# Fitting a minibinder to a winged helix protein

The starting design was a 67-residue, three-helix minibinder set against a largely helical surface of a winged helix DNA-binding domain-containing protein from Sulfolobaceae. Every structure and binding effect described here came from a predictive model's assessment of the interface, and none was measured.

Target sequence: MKCLEDEFKDFMDLVKSPVFSSSARVGILLVLLGVDKITFTDLLRSVDIPKSSLYVHLKVLEENQVITIKDVITLTRPRTIIQITPKGKEMVERYFSLFEAQMRKGDKSDSKGRDISFQT

Starting binder sequence: MSFSASDFRKALRLLKTIKNKRILLKLFRAFVNIGDDPPNMFFGIFKVMFSFLDELEADAEEEEEEQ

The two are predicted to dock like this:
């Protein structure tokens, strides 16, 4: 078993996961990392995808416990509030840490002499 | 032009402190348009984050001045 695959394996595992296998879901989590919570309507109005497609993305994220989806009754209509969880914050930060690590290795500044270059 | 891993990390740090929903939703729209196939997704995310770095920096400076 080779240590040389640790970061690459971790990154590939995350990229293959339902959470990070879609650019839309990565984008949703980045928005939520900034604002903590947002309405479904704000997300939907910012893009040109079907409402059902956005909802499917959000359900995937909810099923993986990285967001919560709460329906709140307002004076005019129900509002759906999307909020990132602590697990979600941790996972998206880990994803981008591994993403950053891949950028360094593409820089070829690794000098270990083994083909792995992922040790820190 | 070289966008380094440290520039990427700076963009992520600024994203965590920004409260400007308008910029964040522009970022979301850009991400949706990247596509999901792994090679294009990786490079697309990189390019979108790079293209937003200047806007994120400018917004952070404005928020500090408003206080």
């Amino acid at each position: 078993m080779k240590c040389l695959e640790d970061e690459f394996k971790d990154f590939m595992d995350l990229v293959k996961s339902p959470v990070f296998s879609s650019s839309a879901r990565v984008g949703i989590l980045l928005v939520l990392l900034g604002v903590d919570k947002i309405t479904f309507t704000d997300l939907l109005r910012s893009v040109d995808i079907p409402k059902s497609s956005l909802y499917v993305h959000l359900k995937v994220l909810e099923e993986n416990q990285v967001i919560t989806i709460k329906d709140v009754i307002t004076l005019t209509r129900p509002r759906t509030i999307i909020q990132i969880t602590p697990k979600g914050k941790e996972m998206v930060e880990r994803y981008f840490s591994l993403f950053e690590a891949q950028m360094r290795k593409g820089d070829k500044s690794d000098s270990k002499g083994r083909d792995i270059s992922f040790q820190t | 032009m070289s966008f380094s891993a440290s520039d990427f990390r700076k963009a992520l740090r600024l994203l965590k402190t920004i409260k400007n929903k308008r910029i964040l939703l522009k970022l979301f729209r850009a991400f949706v348009n990247i596509g999901d196939d792994p090679p294009n997704m990786f490079f697309g995310i990189f390019k979108v984050m790079f293209s937003f770095l200047d806007e994120l920096e400018a917004d952070a400076e404005e928020e500090e001045e408003e206080q």

On binder helix 1, F8 and L12 leaned against target F96. Helix 2 laid F28 and F31 around target G27, and D36 in the following loop hydrogen-bonded to target S23. Helix 3 brought F42, I45 and F46 up to target F99.

Each candidate was made from the best design so far, called the template. Residues below belong to the binder unless marked as the target's.

## The hydrophobic faces of helices 1 and 2

The L25F/D36Y candidate's engagement with the target was predicted to fade sharply. L25 had fitted among target I38, D42, L43 and S46, while D36 had bonded to target S23. The model could not place this candidate reliably, so its contacts were unknown. Crowding by either new ring, or loss of the loop's hydrogen bonds, could have been responsible.

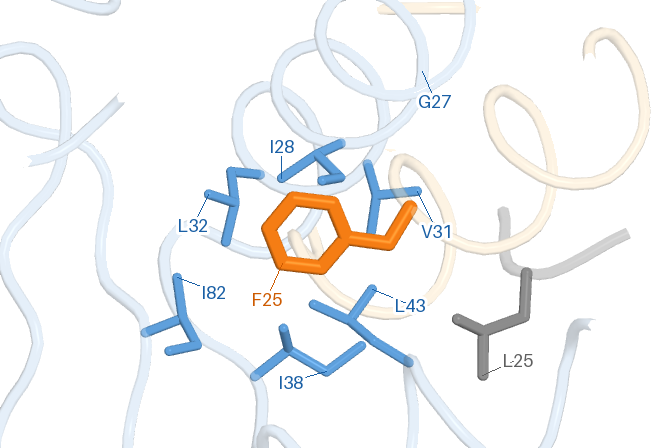
Close-up of L25F laid onto the template's pose, with the old side chain gray, the new one orange, and target residues including V31, I38 and L43 blue. In every panel, a dashed line is a polar contact in that particular model; the discussion ignores those that don't recur across predictions.

Under L12F/R13E, predicted binding was better. L12 had reached only target F96, whereas F12 also met target L30, L33, V92 and E93, and M49 gained a contact with target F96. Position 13 had no lasting partner on the target before or after. The larger ring probably filled a mostly hydrophobic space that leucine had left open. Both changes entered the template.

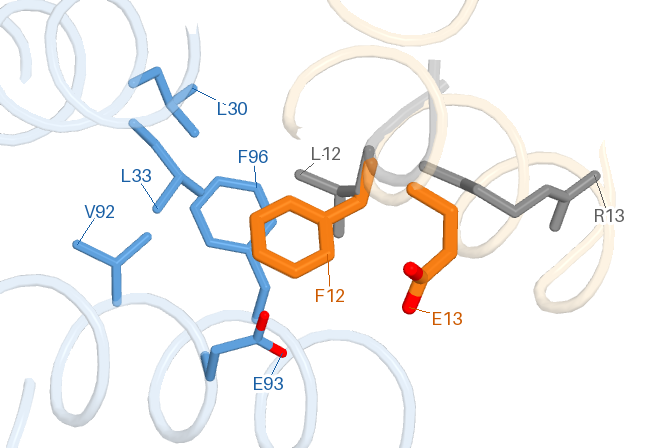
Close-up of L12F/R13E with target L30, L33, V92, E93 and F96.

After L27A/F31W, the computed affinity was far lower. Alanine gave up the contact that L27 had made with target L30. W31 kept the phenylalanine's neighbors, target V26, G27 and L30, but its backbone no longer bonded to target S23, and I34 lost touch with that serine too. A gap at one position, excess bulk at the other, or both may have spoiled the fit.

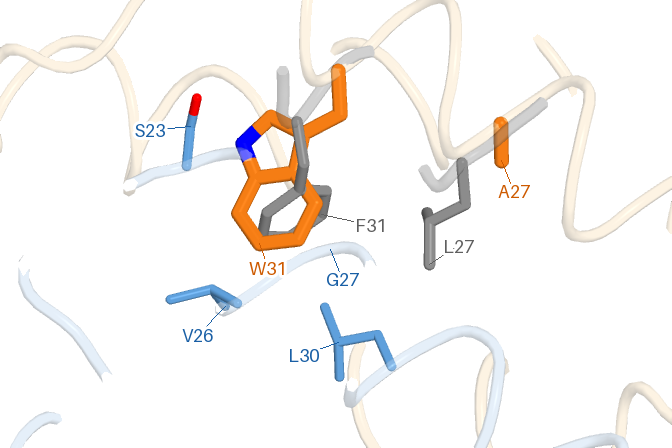
Close-up of L27A/F31W with target S23, V26, G27 and L30.

Modelling F31S/M41T suggested much poorer binding. S31 hydrogen-bonded to target S23 but abandoned the ring's contacts with target V26, G27 and L30. Where M41 had run along target S21, S22 and S23, T41 reached only the last. Because glycine has no side chain, target G27 offered a flat place for a ring to rest, and serine was probably too small to cover it.

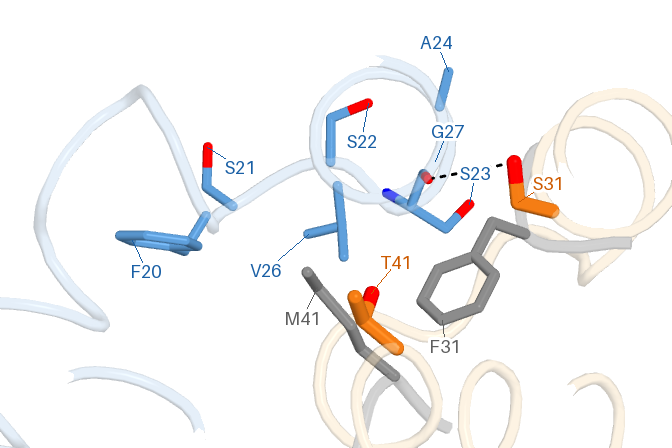
Close-up of F31S/M41T with target F20 through A24, V26 and G27.

## The charged rim and the aromatic core

The K21E/F46A/E65A candidate's engagement was predicted to intensify. The contacts did not readily explain this: E21 stayed against target I38 but replaced a salt bridge to target D42 with a pairing of like charges. F46 had rested on target M103, whereas A46 met target F99, and neighboring I45 gained target V26. Position 65 had no steady contact either way. Removing the ring may have let helix 3 settle, although no change was tested alone. All three were carried forward.

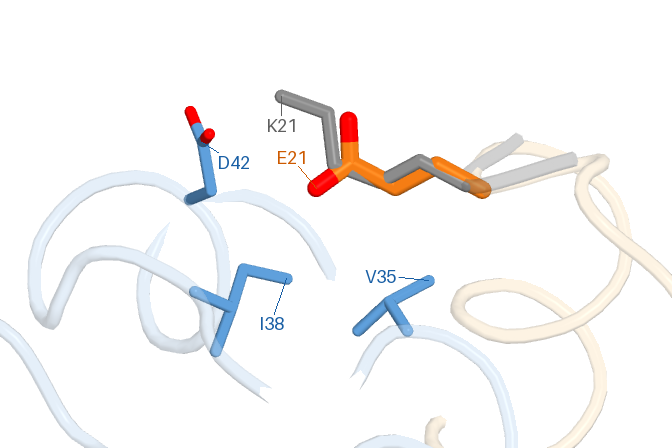
Close-up of K21E with target V35, I38 and D42.

Under F8I/L27G/F31Y, modelled binding was far worse, and no dependable arrangement of the complex emerged. F8 had sat among target F96, F99, E100 and M103, while L27 and F31 had shared target L30. Possible costs included the lost ring at 8, a helix-weakening glycine at 27 and a hydroxyl in hydrophobic surroundings at 31.

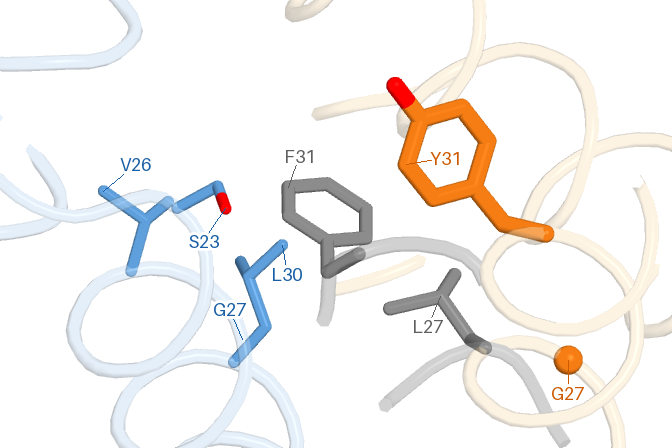
Close-up of L27G/F31Y laid onto the template's pose, with target S23, V26, G27 and L30.

After R29K/M41Q, the expected affinity was about the same. R29 had only grazed target S46 and V47, and K29 formed a salt bridge with target D48. Q41 exchanged methionine's packing along target S21 to S23 for a hydrogen bond to the backbone of target F20. The new polar contacts brought no clear net benefit, and the template was retained.

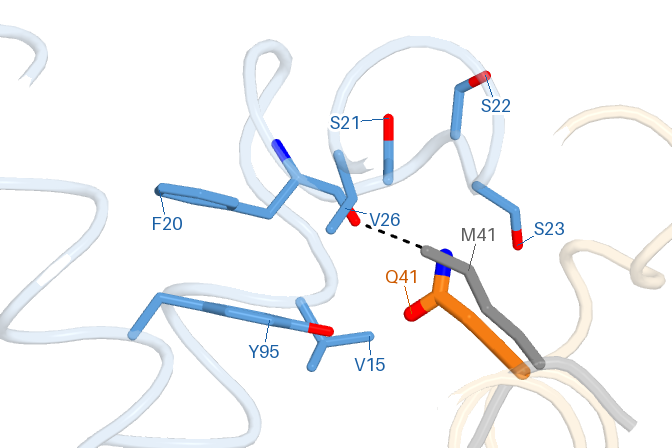
Close-up of M41Q with target V15, F20 through S23, V26 and Y95.

The prediction for F28R/R29K/F43L pointed to much poorer binding. R28 still touched target G27, I28, V31, L43 and V47, and even added hydrogen bonds to target S46 and the backbone of target L43. K29 rested on target V47, and L43 firmed up a marginal contact with target F118. The likeliest cost was placing arginine's charge in a hydrophobic pocket, where hydrogen bonds may not repay the loss of surrounding water.

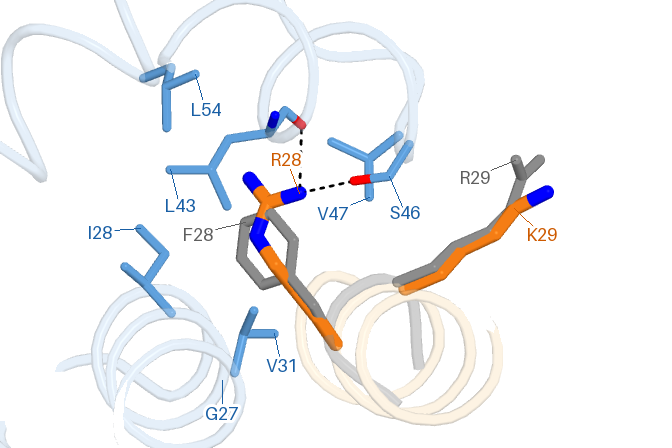
Close-up of F28R/R29K with target G27, I28, V31, L43, S46 and V47.

## Helix 3 and the amino-terminal region

The S4T/F42H candidate's engagement was expected to fade. Position 4 remained at the fringe, near target M103. F42 had lain against target F11, F99 and Q102, while H42 met target V15, Y95 and F99 and hydrogen-bonded to the tyrosine. The smaller, more polar ring probably made a poorer match for the target's phenylalanines.

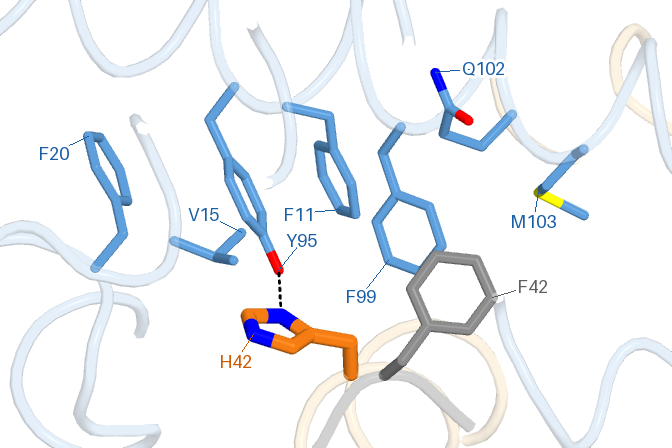
Close-up of F42H with target F11, V15, Y95, F99 and Q102.

Under M1Q/F43E, computed binding was essentially unaffected. M1 and F43 had each just brushed target F118; Q1 found no regular partner, and E43 only skimmed target I116. Both positions seemed peripheral, suggesting that a phenylalanine's value depended on where it pointed. Neither change was kept.

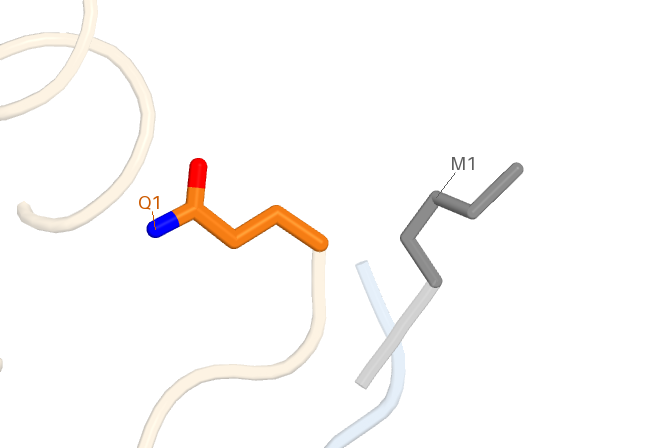
Close-up of M1Q with the old binder laid onto the new pose and no target residue near enough to draw.

After M1L/F8W/F42L, the predicted affinity was much lower. The binder's placement became too uncertain to read contacts from. In the template, F8 and F42 had converged on target F99 from different helices, so enlarging one while shrinking the other may have upset a shared aromatic cluster.

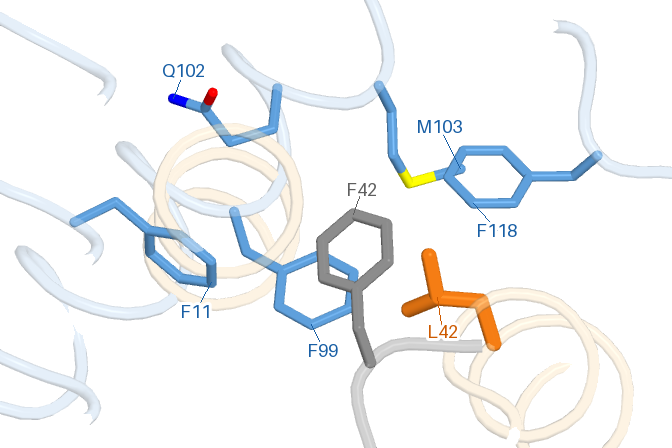
Close-up of F42L laid onto the template's pose, with target F11, F99, Q102 and M103.

Modelling K16E/M41S suggested poorer binding. K16 had lain along target L33 and formed a salt bridge with target E93, whereas E16 faced that glutamate with another negative charge. S41 kept only a trace of methionine's contact with the target's serines, and D36 lost a hydrogen bond to target S23. Either repulsion or lost packing could have accounted for the decline.

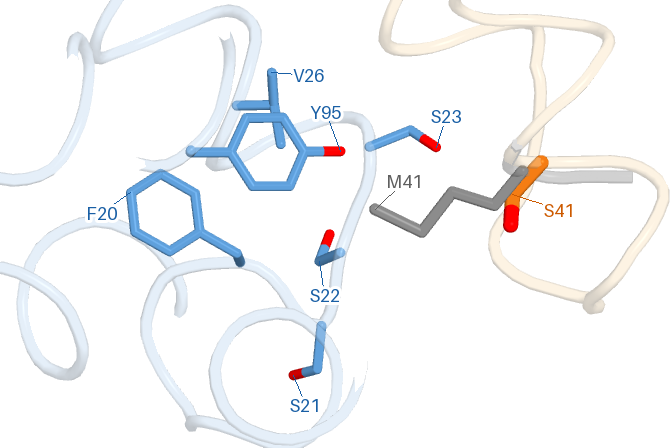
Close-up of M41S with target F20 through S23, V26 and Y95.

The M41Q/D59A candidate's engagement was predicted to strengthen. Q41 traded methionine's packing for hydrogen bonds to the backbone of target F20 and S21, a natural role for an amide beside a loop. The backbone bond to target S23 passed from F31 to G35, and R29 bonded to the backbone of target S46. Position 59 made no stable contact before or after. Since M41Q had brought no gain alongside R29K, glutamine alone could not be credited. Both changes joined the template.

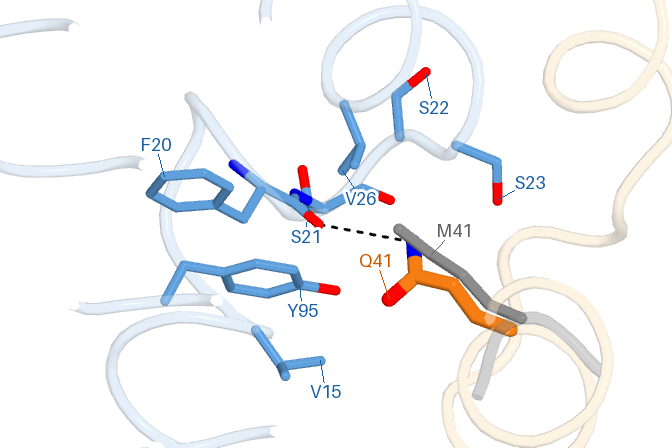
Close-up of M41Q with target V15, F20 through S23, V26 and Y95.

## Helices 1 and 2 and the loop beside target S23

Under R29K/N40E, modelled binding was about unchanged. K29 lost arginine's bond to the backbone of target S46 and merely hovered by target S46, V47 and D48. Neither N40 nor E40 held a contact with the target. The bond from position 29 thus appeared dispensable, and the template stood.

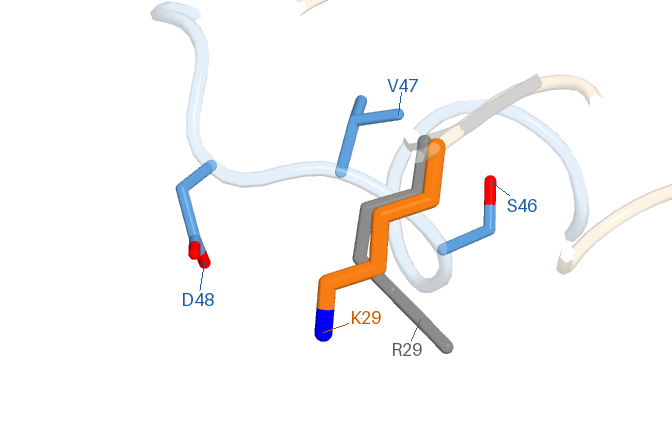
Close-up of R29K with target S46, V47 and D48.

After R9W/F12L/K19Q, the computed affinity was lower. W9 still leaned on target E100 but could not keep the salt bridge, and Q19 lost a faint contact with target V35. L12 retreated to target F96 alone, and M49 let go of that residue. This mirrored the earlier gain with F12 and supported a preference for the ring, although other changes accompanied it both times.

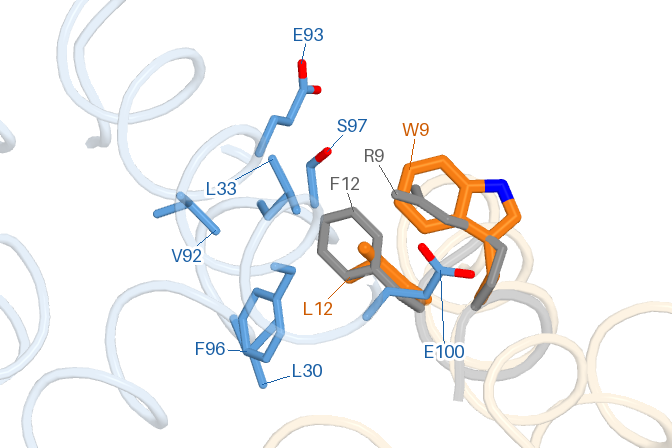
Close-up of R9W/F12L with target L30, L33, V92, E93, F96 and E100.

The prediction for L27I/D36L indicated far poorer binding. I27 failed to hold leucine's contact with target L30. L36 lost the aspartate's contact with target S22 and its hydrogen bonds to the backbone and side chain of target S23. Leucine resembles aspartate in shape, but its side chain cannot accept hydrogen bonds, which plausibly explained part of the drop.

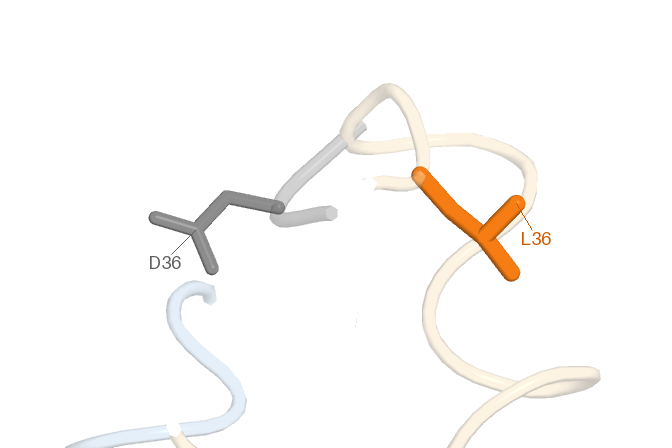
Close-up of D36L with the old binder laid onto the new pose and no target residue within drawing range.

The M1Y/F31W candidate's engagement was predicted to fade steeply. Position 1 had no persistent contact in either form, which pointed to the tryptophan. W31 kept target V26, G27 and L30, added target S23 and F96, and bonded to the serine's backbone. These extra contacts did not explain the loss, but the larger ring may have strained a site that phenylalanine already filled.

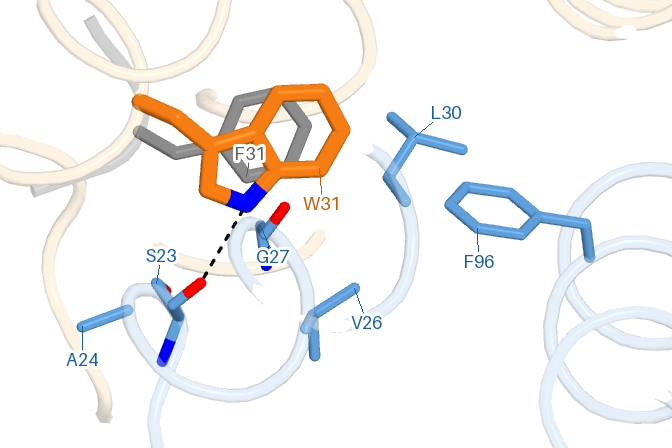
Close-up of F31W with target S23, A24, V26, G27, L30 and F96.

## The interface as a whole

The best design overall carried L12F/R13E/K21E/M41Q/F46A/D59A/E65A. It was predicted to bind far better than the starting design, and its interface was modelled with confidence.

Final binder sequence: MSFSASDFRKAFELLKTIKNERILLKLFRAFVNIGDDPPNQFFGIAKVMFSFLDELEAAAEEEEAEQ

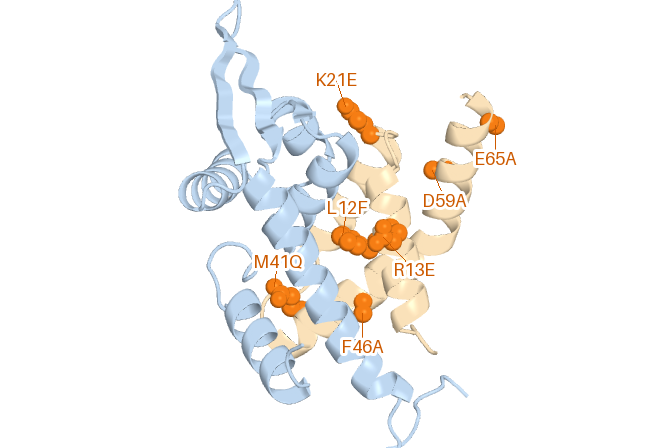
The whole final complex, with the target pale blue, the binder pale orange and the side chains that differ from the start as orange spheres.

The predictions favored a hydrophobic core built on phenylalanines: F8 and F42 around target F99, F12 between target L30 and F96, F28 beside target I28, V31 and L43, and F31 over target G27, supported by L25 and L27. Around this core they favored a hydrogen-bond acceptor at 36 facing target S23, and positive residues at 9 and 16 facing target E100 and E93. Position 41 fared best with a long side chain, glutamine or methionine, and a small residue suited 46. Positions 1, 29, 40 and 43 tolerated change. Because changes always came in groups, each of these preferences remained an inference.

The predictions argued against shrinking or enlarging the core rings, putting charge or polarity in their place, and removing the hydrogen bonds from D36. On this target, added contacts at core positions did not appear to make up for a side chain of unsuitable size or chemistry.